# Reading a nanobody interface on a RelE family toxin

The binder covers a patch of strands, flanked by helices and loops, on a type II toxin-antitoxin system RelE family toxin from Pyxidicoccus. The binder is a nanobody (VHH) of 118 residues. Every structure and outcome here is a computational prediction, with no experimental measurement behind it.

Target sequence: MHPGRIFISQSAEFQLKRLPEDVRLHIETHLENLAAALEQGSPEQLLARLQREDDGFVANVGAALIFFSVDANLRALTVQRLVQVDVQQGGSSR

Starting nanobody: QVKLEESGGGLVQAGGSLRLSCAASGRTFSIYDMGWFRQTPGKERELVAAISSSGGSPHYADSVKGRFTISRDNAKSTVYLQMNSLKPEDTAVYYCAANQPGRLTTYWGPGTQVTVSS

Modelled complex:
Amino acid sequence: MHPGRIFISQSAEFQLKRLPEDVRLHIETHLENLAAALEQGSPEQLLARLQREDDGFVANVGAALIFFSVDANLRALTVQRLVQVDVQQGGSSR
Amino acid sequence: QVKLEESGGGLVQAGGSLRLSCAASGRTFSIYDMGWFRQTPGKERELVAAISSSGGSPHYADSVKGRFTISRDNAKSTVYLQMNSLKPEDTAVYYCAANQPGRLTTYWGPGTQVTVSS
Repeated sequence: MHPGRIFISQSAEFQLKRLPEDVRLHIETHLENLAAALEQGSPEQLLARLQREDDGFVANVGAALIFFSVDANLRALTVQRLVQVDVQQGGSSR
Repeated sequence: QVKLEESGGGLVQAGGSLRLSCAASGRTFSIYDMGWFRQTPGKERELVAAISSSGGSPHYADSVKGRFTISRDNAKSTVYLQMNSLKPEDTAVYYCAANQPGRLTTYWGPGTQVTVSS
């Protein structure tokens, strides 16, 4: 059995690669921690703590909004969209 | 880097069956976890089945359990999705996806259309 799975859409991967390295690594670490929690813990307890948005979930990490789906049976995280909304990063974001 | 190409899509009657294939070329296929996703217009891609690089226990979304079977043949660098008892709501573009565990890079095929007529 593998650790939790992370799939990423083409659009989200493109946006992730455009971020400053420190922001990108922070987001990657957050996603890896979510996948590990999904694999190791109770999916129901994890999902209850996540912020819902439309048909999925949203997290604010490094001043980017990460929209993702979680499948409890598959223990899989799919990053659907990434939107940079940070005003703290004057030179790297809006 | 791996290149993926789906085949086997088409038009089928409700209650029927289709088998999708995803051929991989490039890097060693055996190191990738594989997944099948589906997408309808205006919606995000939905993971429907996944199988580990070791070919171990496959996993399925609730909406397809008991009807769909994912399998892989590392010698042929191919992953399959056997779809039985098809329903109109299974109509979608089906995408093959490949990922190494713990990596944030996913390789996608171009997709194959499956249309289930009522």

Residues are numbered sequentially along each chain, without an antibody numbering scheme. All mutations are in the binder. Each design is built from and compared with the reference, the best design so far.

## Design 1: N99V

Problem: Binder Asn99, in CDR3, hydrogen-bonds to the backbone of target Ile6 and lies against target Phe7. Can valine take its place?

Solution: The modelled interface improves, and N99V enters the reference. Valine gives up the hydrogen bond but keeps the Phe7 contact, which suggests that a small nonpolar group suits this ring better than an amide.

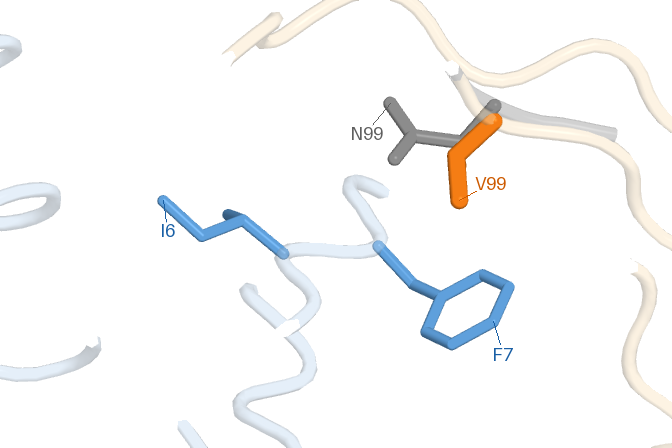
N99V beside target Ile6 and Phe7, with the old side chain in gray, the new one in orange and the target in blue. Only one of the repeated predictions is pictured each time, with dashes for its possible hydrogen bonds; only those that persist from model to model count as bonds in the text.

## Design 2: G35R

Problem: Binder Gly35, in CDR1, only grazes target Phe7. What happens when it becomes arginine?

Solution: The design is far less likely to bind, by the model. No reliable binding arrangement emerges, probably because a long, charged side chain cannot fit where glycine had none.

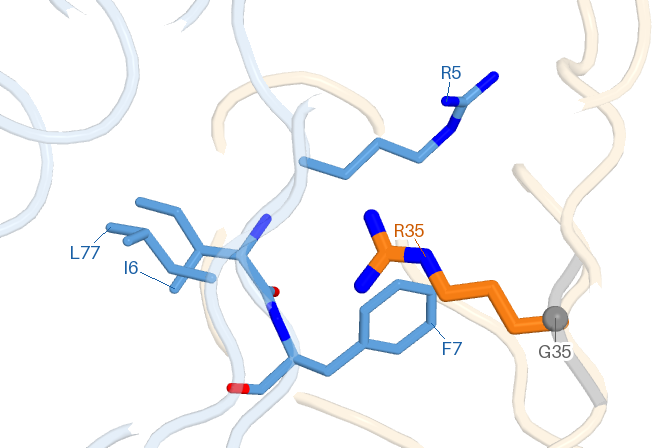
G35R laid onto the earlier design's pose, with target Arg5, Ile6, Phe7 and Leu77.

## Design 3: H59T

Problem: Binder His59, in CDR2, touches target Leu74 and hydrogen-bonds to the backbone of target Asn73. How does threonine compare?

Solution: The modelled interaction gets much stronger, and H59T is carried forward. Thr59 still touches Leu74 and now bonds to that residue's backbone instead. A compact side chain with both a hydroxyl and a methyl group seems to match this loop well.

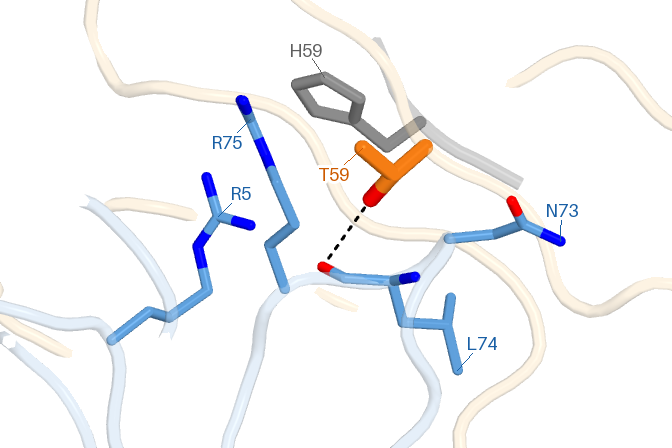
H59T with target Arg5, Asn73, Leu74 and Arg75.

## Design 4: S52Q

Problem: Binder Ser52, in CDR2, makes only faint contact with target Arg5. What does the longer glutamine do?

Solution: This mutation is predicted to be harmful and is dropped. Gln52 reaches target His2, but binder Thr59 loses its bond to the target's Leu74 backbone, possibly a poor exchange.

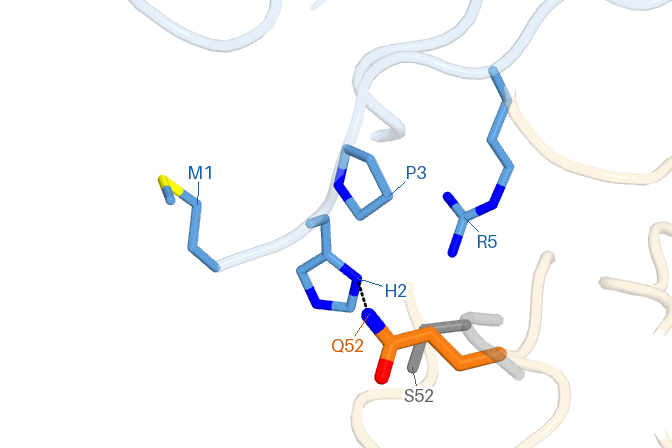
S52Q with target Met1, His2, Pro3 and Arg5.

## Design 5: S52Y

Problem: The same Ser52, at the fringe of target Arg5, now becomes tyrosine. How does an aromatic ring fare?

Solution: The change is predicted to be harmless but no real help, so the reference stands. Tyr52 rests against target His2 and Arg5 and hydrogen-bonds to target Arg5, Glu39 and Arg75. Binder Thr59 also gains a bond to Arg5, while binder Asp33 loses its salt bridge to it. The gains and the loss may cancel.

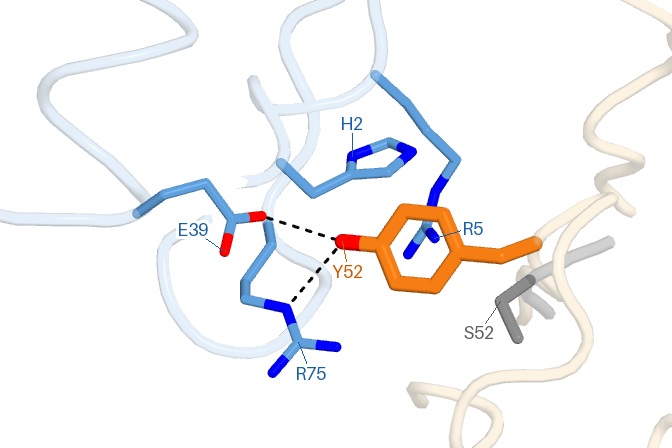
S52Y with target His2, Arg5, Glu39 and Arg75.

## Design 6: S52Y and L104I

Problem: S52Y, near target Arg5, is now paired with L104I in CDR3, where the leucine nestles against target Ile6, Glu28 and Leu31. What does the pair do?

Solution: This design is superior by the score, and both mutations join the reference. Ile104 keeps the leucine's partners and adds target Ile8, while Tyr52 lies against target His2 and Arg5. Binder Thr59 gains a hydrogen bond to Arg5, and binder Thr106 a backbone bond to target Glu13. Arg5 loses its salt bridge with binder Asp33 and its contact with binder Ala50.

Since S52Y alone was neutral, isoleucine's fit in this largely nonpolar site is the likely gain, though it may depend on the tyrosine.

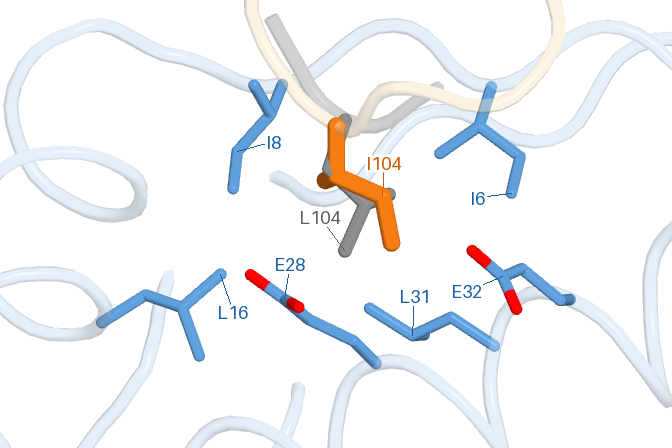
L104I with target Ile6, Ile8, Leu16, Glu28, Leu31 and Glu32.

## Design 7: T105S

Problem: Binder Thr105, in CDR3, leans on target Glu13 and hydrogen-bonds to it. Does it matter if serine replaces it?

Solution: The modelled interface is essentially unchanged, and the reference keeps threonine. Ser105 retains the hydrogen bond without the close fit, so the methyl group appears to contribute little.

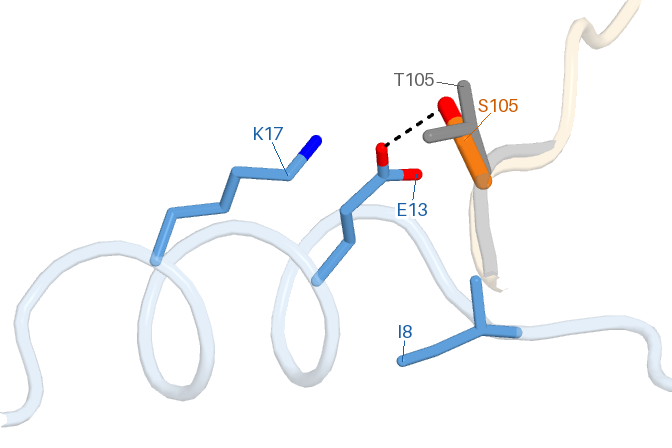
T105S with target Ile8, Glu13 and Lys17.

## Design 8: I51V

Problem: Binder Ile51, in CDR2, scarcely reaches target Arg5. What follows from trimming it to valine?

Solution: The modelled interface deteriorates sharply, so Ile51 stays. Val51 has no lasting target contact, and binder Thr59 loses its hydrogen bonds to target Arg5 and Leu74. Binder Asp33 regains its salt bridge and binder Trp108 meets target Ile8, evidently without compensating. Ile51 may work indirectly, by holding CDR2 in shape.

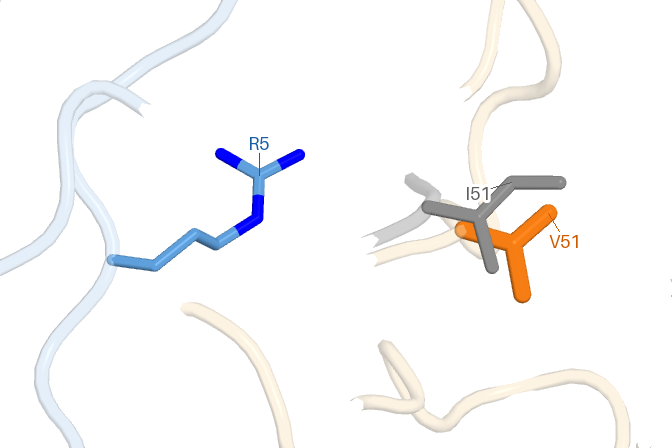
I51V with target Arg5.

## Design 9: T106Y

Problem: Binder Thr106, in CDR3, sits against target Ile8, hydrogen-bonds to its backbone and makes a backbone bond to target Glu13. How does tyrosine do here?

Solution: By the model, binding becomes much less likely, and the mutation is discarded. The complex cannot be placed with confidence. The ring is probably too large for a position so close to the target's strand.

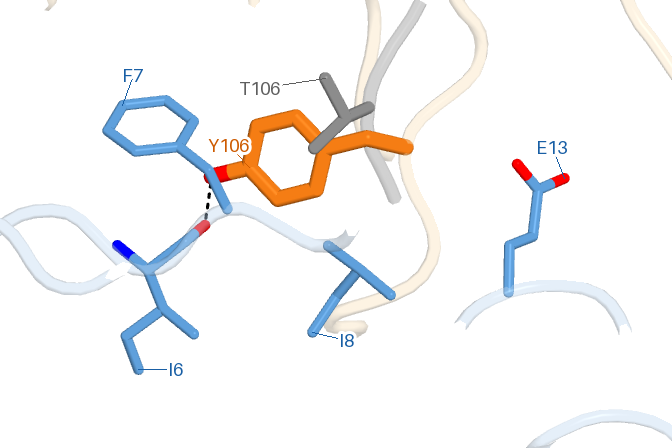
T106Y with target Ile6, Phe7, Ile8 and Glu13.

## Design 10: I104K

Problem: Binder Ile104 contacts target Ile6, Ile8, Glu28 and Leu31. What would lysine, opposite in charge to Glu28, do here?

Solution: It is predicted to be very harmful, and isoleucine remains. No dependable pose is found. Burying a charge among nonpolar side chains presumably costs more than Glu28 could repay.

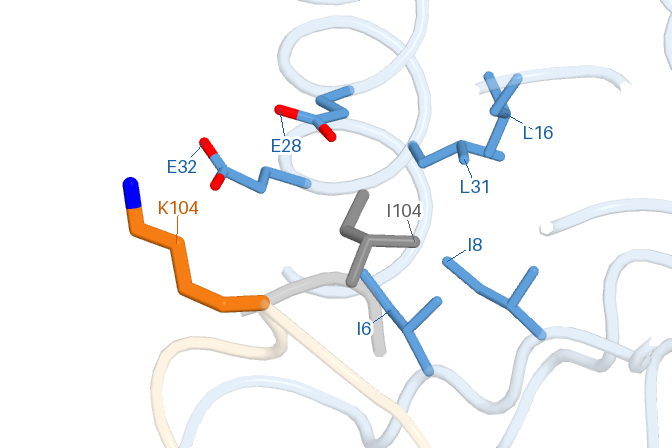
I104K with target Ile6, Ile8, Leu16, Glu28, Leu31 and Glu32.

## Design 11: I104E

Problem: What if Ile104, among those same target residues, becomes the negatively charged glutamate?

Solution: The design is far inferior by the score and is set aside. Again the model settles on no trustworthy arrangement. Both charges fare badly, which points to a need for nonpolar character, and target Glu28 may also repel glutamate.

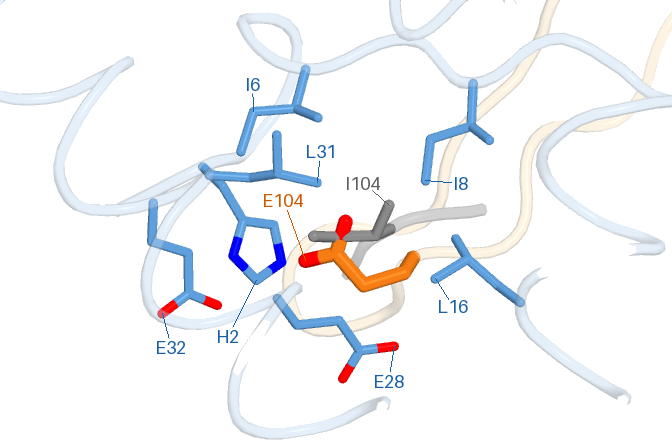
I104E with target Ile6, Ile8, Leu16, Glu28, Leu31 and Glu32.

## Design 12: Y52D and T59I

Problem: Binder Tyr52 lies against target His2 and Arg5, while binder Thr59 touches target Leu74 and hydrogen-bonds to its backbone and to Arg5. What happens with aspartate at 52 and isoleucine at 59?

Solution: The modelled interaction gets much weaker, and neither mutation is kept. Asp52 hardly reaches Arg5, and Ile59 keeps the Leu74 contact but has no hydroxyl for hydrogen bonding. Binder Ala50 meets Arg5 again, and binder Asp33 trades close contact with it for a salt bridge. Either mutation, or both, could be responsible.

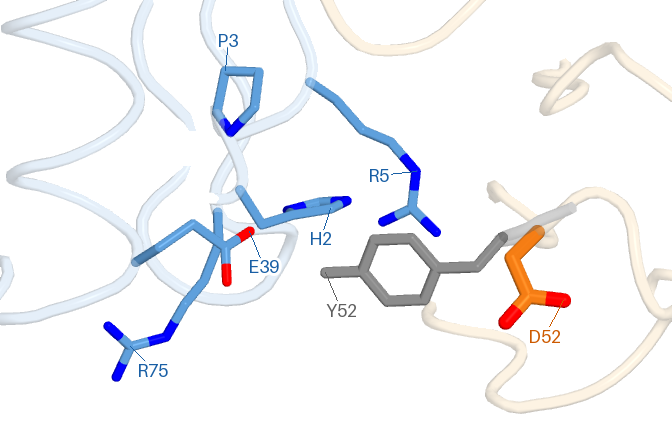
Y52D with target His2, Pro3, Arg5, Glu39 and Arg75.

## Design 13: G102M

Problem: Binder Gly102, in CDR3, just brushes target Glu32. What does methionine bring?

Solution: The modelled interface deteriorates, so glycine stays. Met102 likewise only brushes Glu32, and binder Ala50 gains contact with target Arg5. These contacts do not explain the decline, though the loop may need glycine's flexibility.

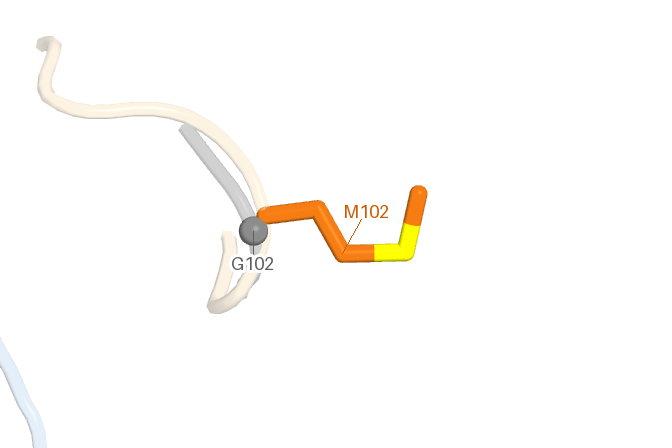
G102M, with no target residue close enough to be drawn.

## Design 14: D33W and Y52H

Problem: Binder Asp33, in CDR1, rests against target Arg5, and binder Tyr52 against target His2 and Arg5. How do tryptophan at 33 and histidine at 52 perform together?

Solution: The pair is much less likely to bind, by the model, and the reference is unchanged. Trp33 touches target Pro3 and Arg5, His52 keeps only His2, and binder Thr59 loses its bond to the target's Leu74 backbone. The surroundings of Arg5 may be disturbed, but neither mutation can be singled out.

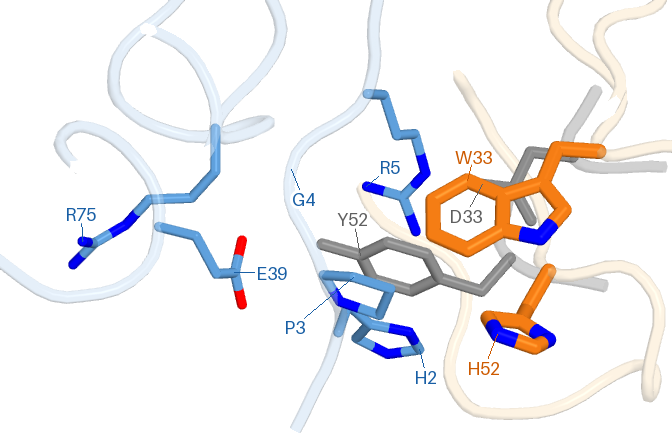
D33W and Y52H with target His2, Pro3, Arg5, Glu39 and Arg75.

## Design 15: T105H

Problem: Binder Thr105 both touches and hydrogen-bonds to target Glu13. What changes with histidine?

Solution: The mutation is predicted to be helpful and enters the reference. His105 keeps both interactions, while binder Thr106 loses its backbone bond to Glu13. The contacts alone do not account for the gain, though the imidazole ring may partner the carboxylate better than a hydroxyl does.

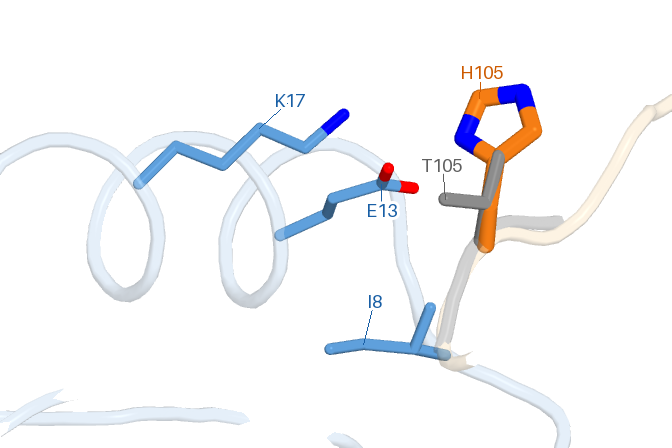
T105H with target Ile8, Glu13 and Lys17.

## Design 16: V99W

Problem: Binder Val99 sits against target Phe7. What happens when tryptophan offers that ring an aromatic partner?

Solution: The design proves far inferior by the score, and valine is retained. No convincing complex forms in the model, probably because a space that holds asparagine or valine cannot hold an indole.

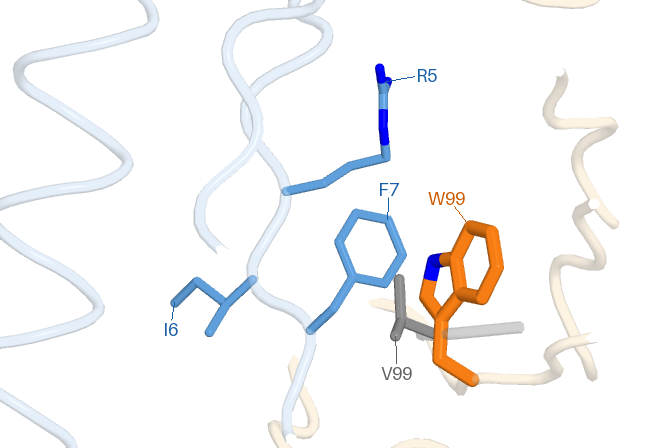
V99W with target Arg5, Ile6 and Phe7.

## The resulting nanobody

The best overall is design 15, carrying S52Y, H59T, N99V, L104I and T105H. Its modelled interface is confidently placed and far superior to the starting one.

Final sequence: QVKLEESGGGLVQAGGSLRLSCAASGRTFSIYDMGWFRQTPGKERELVAAIYSSGGSPTYADSVKGRFTISRDNAKSTVYLQMNSLKPEDTAVYYCAAVQPGRIHTYWGPGTQVTVSS

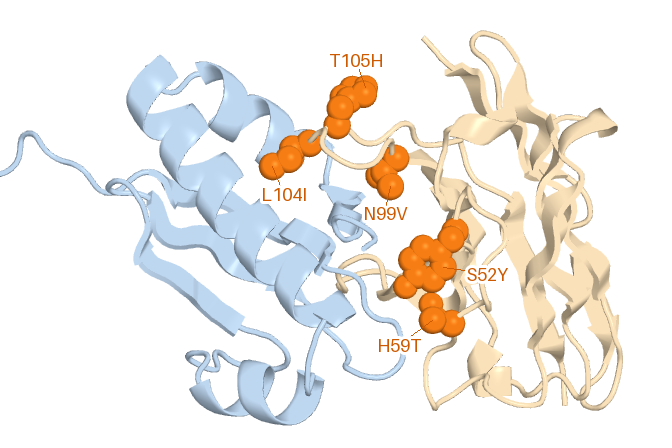
The whole final complex, with the target in pale blue, the binder in pale orange and the side chains that differ from the start as orange spheres.

## What this target wants

The predictions favor a close, nonpolar fit around the target strand that carries Ile6, Phe7 and Ile8. Binder Phe37, Ala97 and a compact Val99 surround Phe7, while Ile104 fills the site between target Ile6, Ile8, Glu28 and Leu31. Binder Thr106 and Trp108 hydrogen-bond to the Ile8 backbone.

Around this core, the predictions favor well-placed polar groups: threonine at binder position 59 for target Leu74 and Arg5, and histidine at 105 for target Glu13. Tyrosine at 52 reaches target His2, Arg5 and Glu39, but shows no benefit alone. Binder framework residues Glu44, Arg45 and Asp62, never varied here, engage target Arg81, Gln80 and Asn73 respectively.

The predictions argue against bulky side chains at binder positions 35, 99 and 106, either charge at 104, and glutamine at 52. They also favor keeping Ile51 and Gly102, although both make little contact with the target.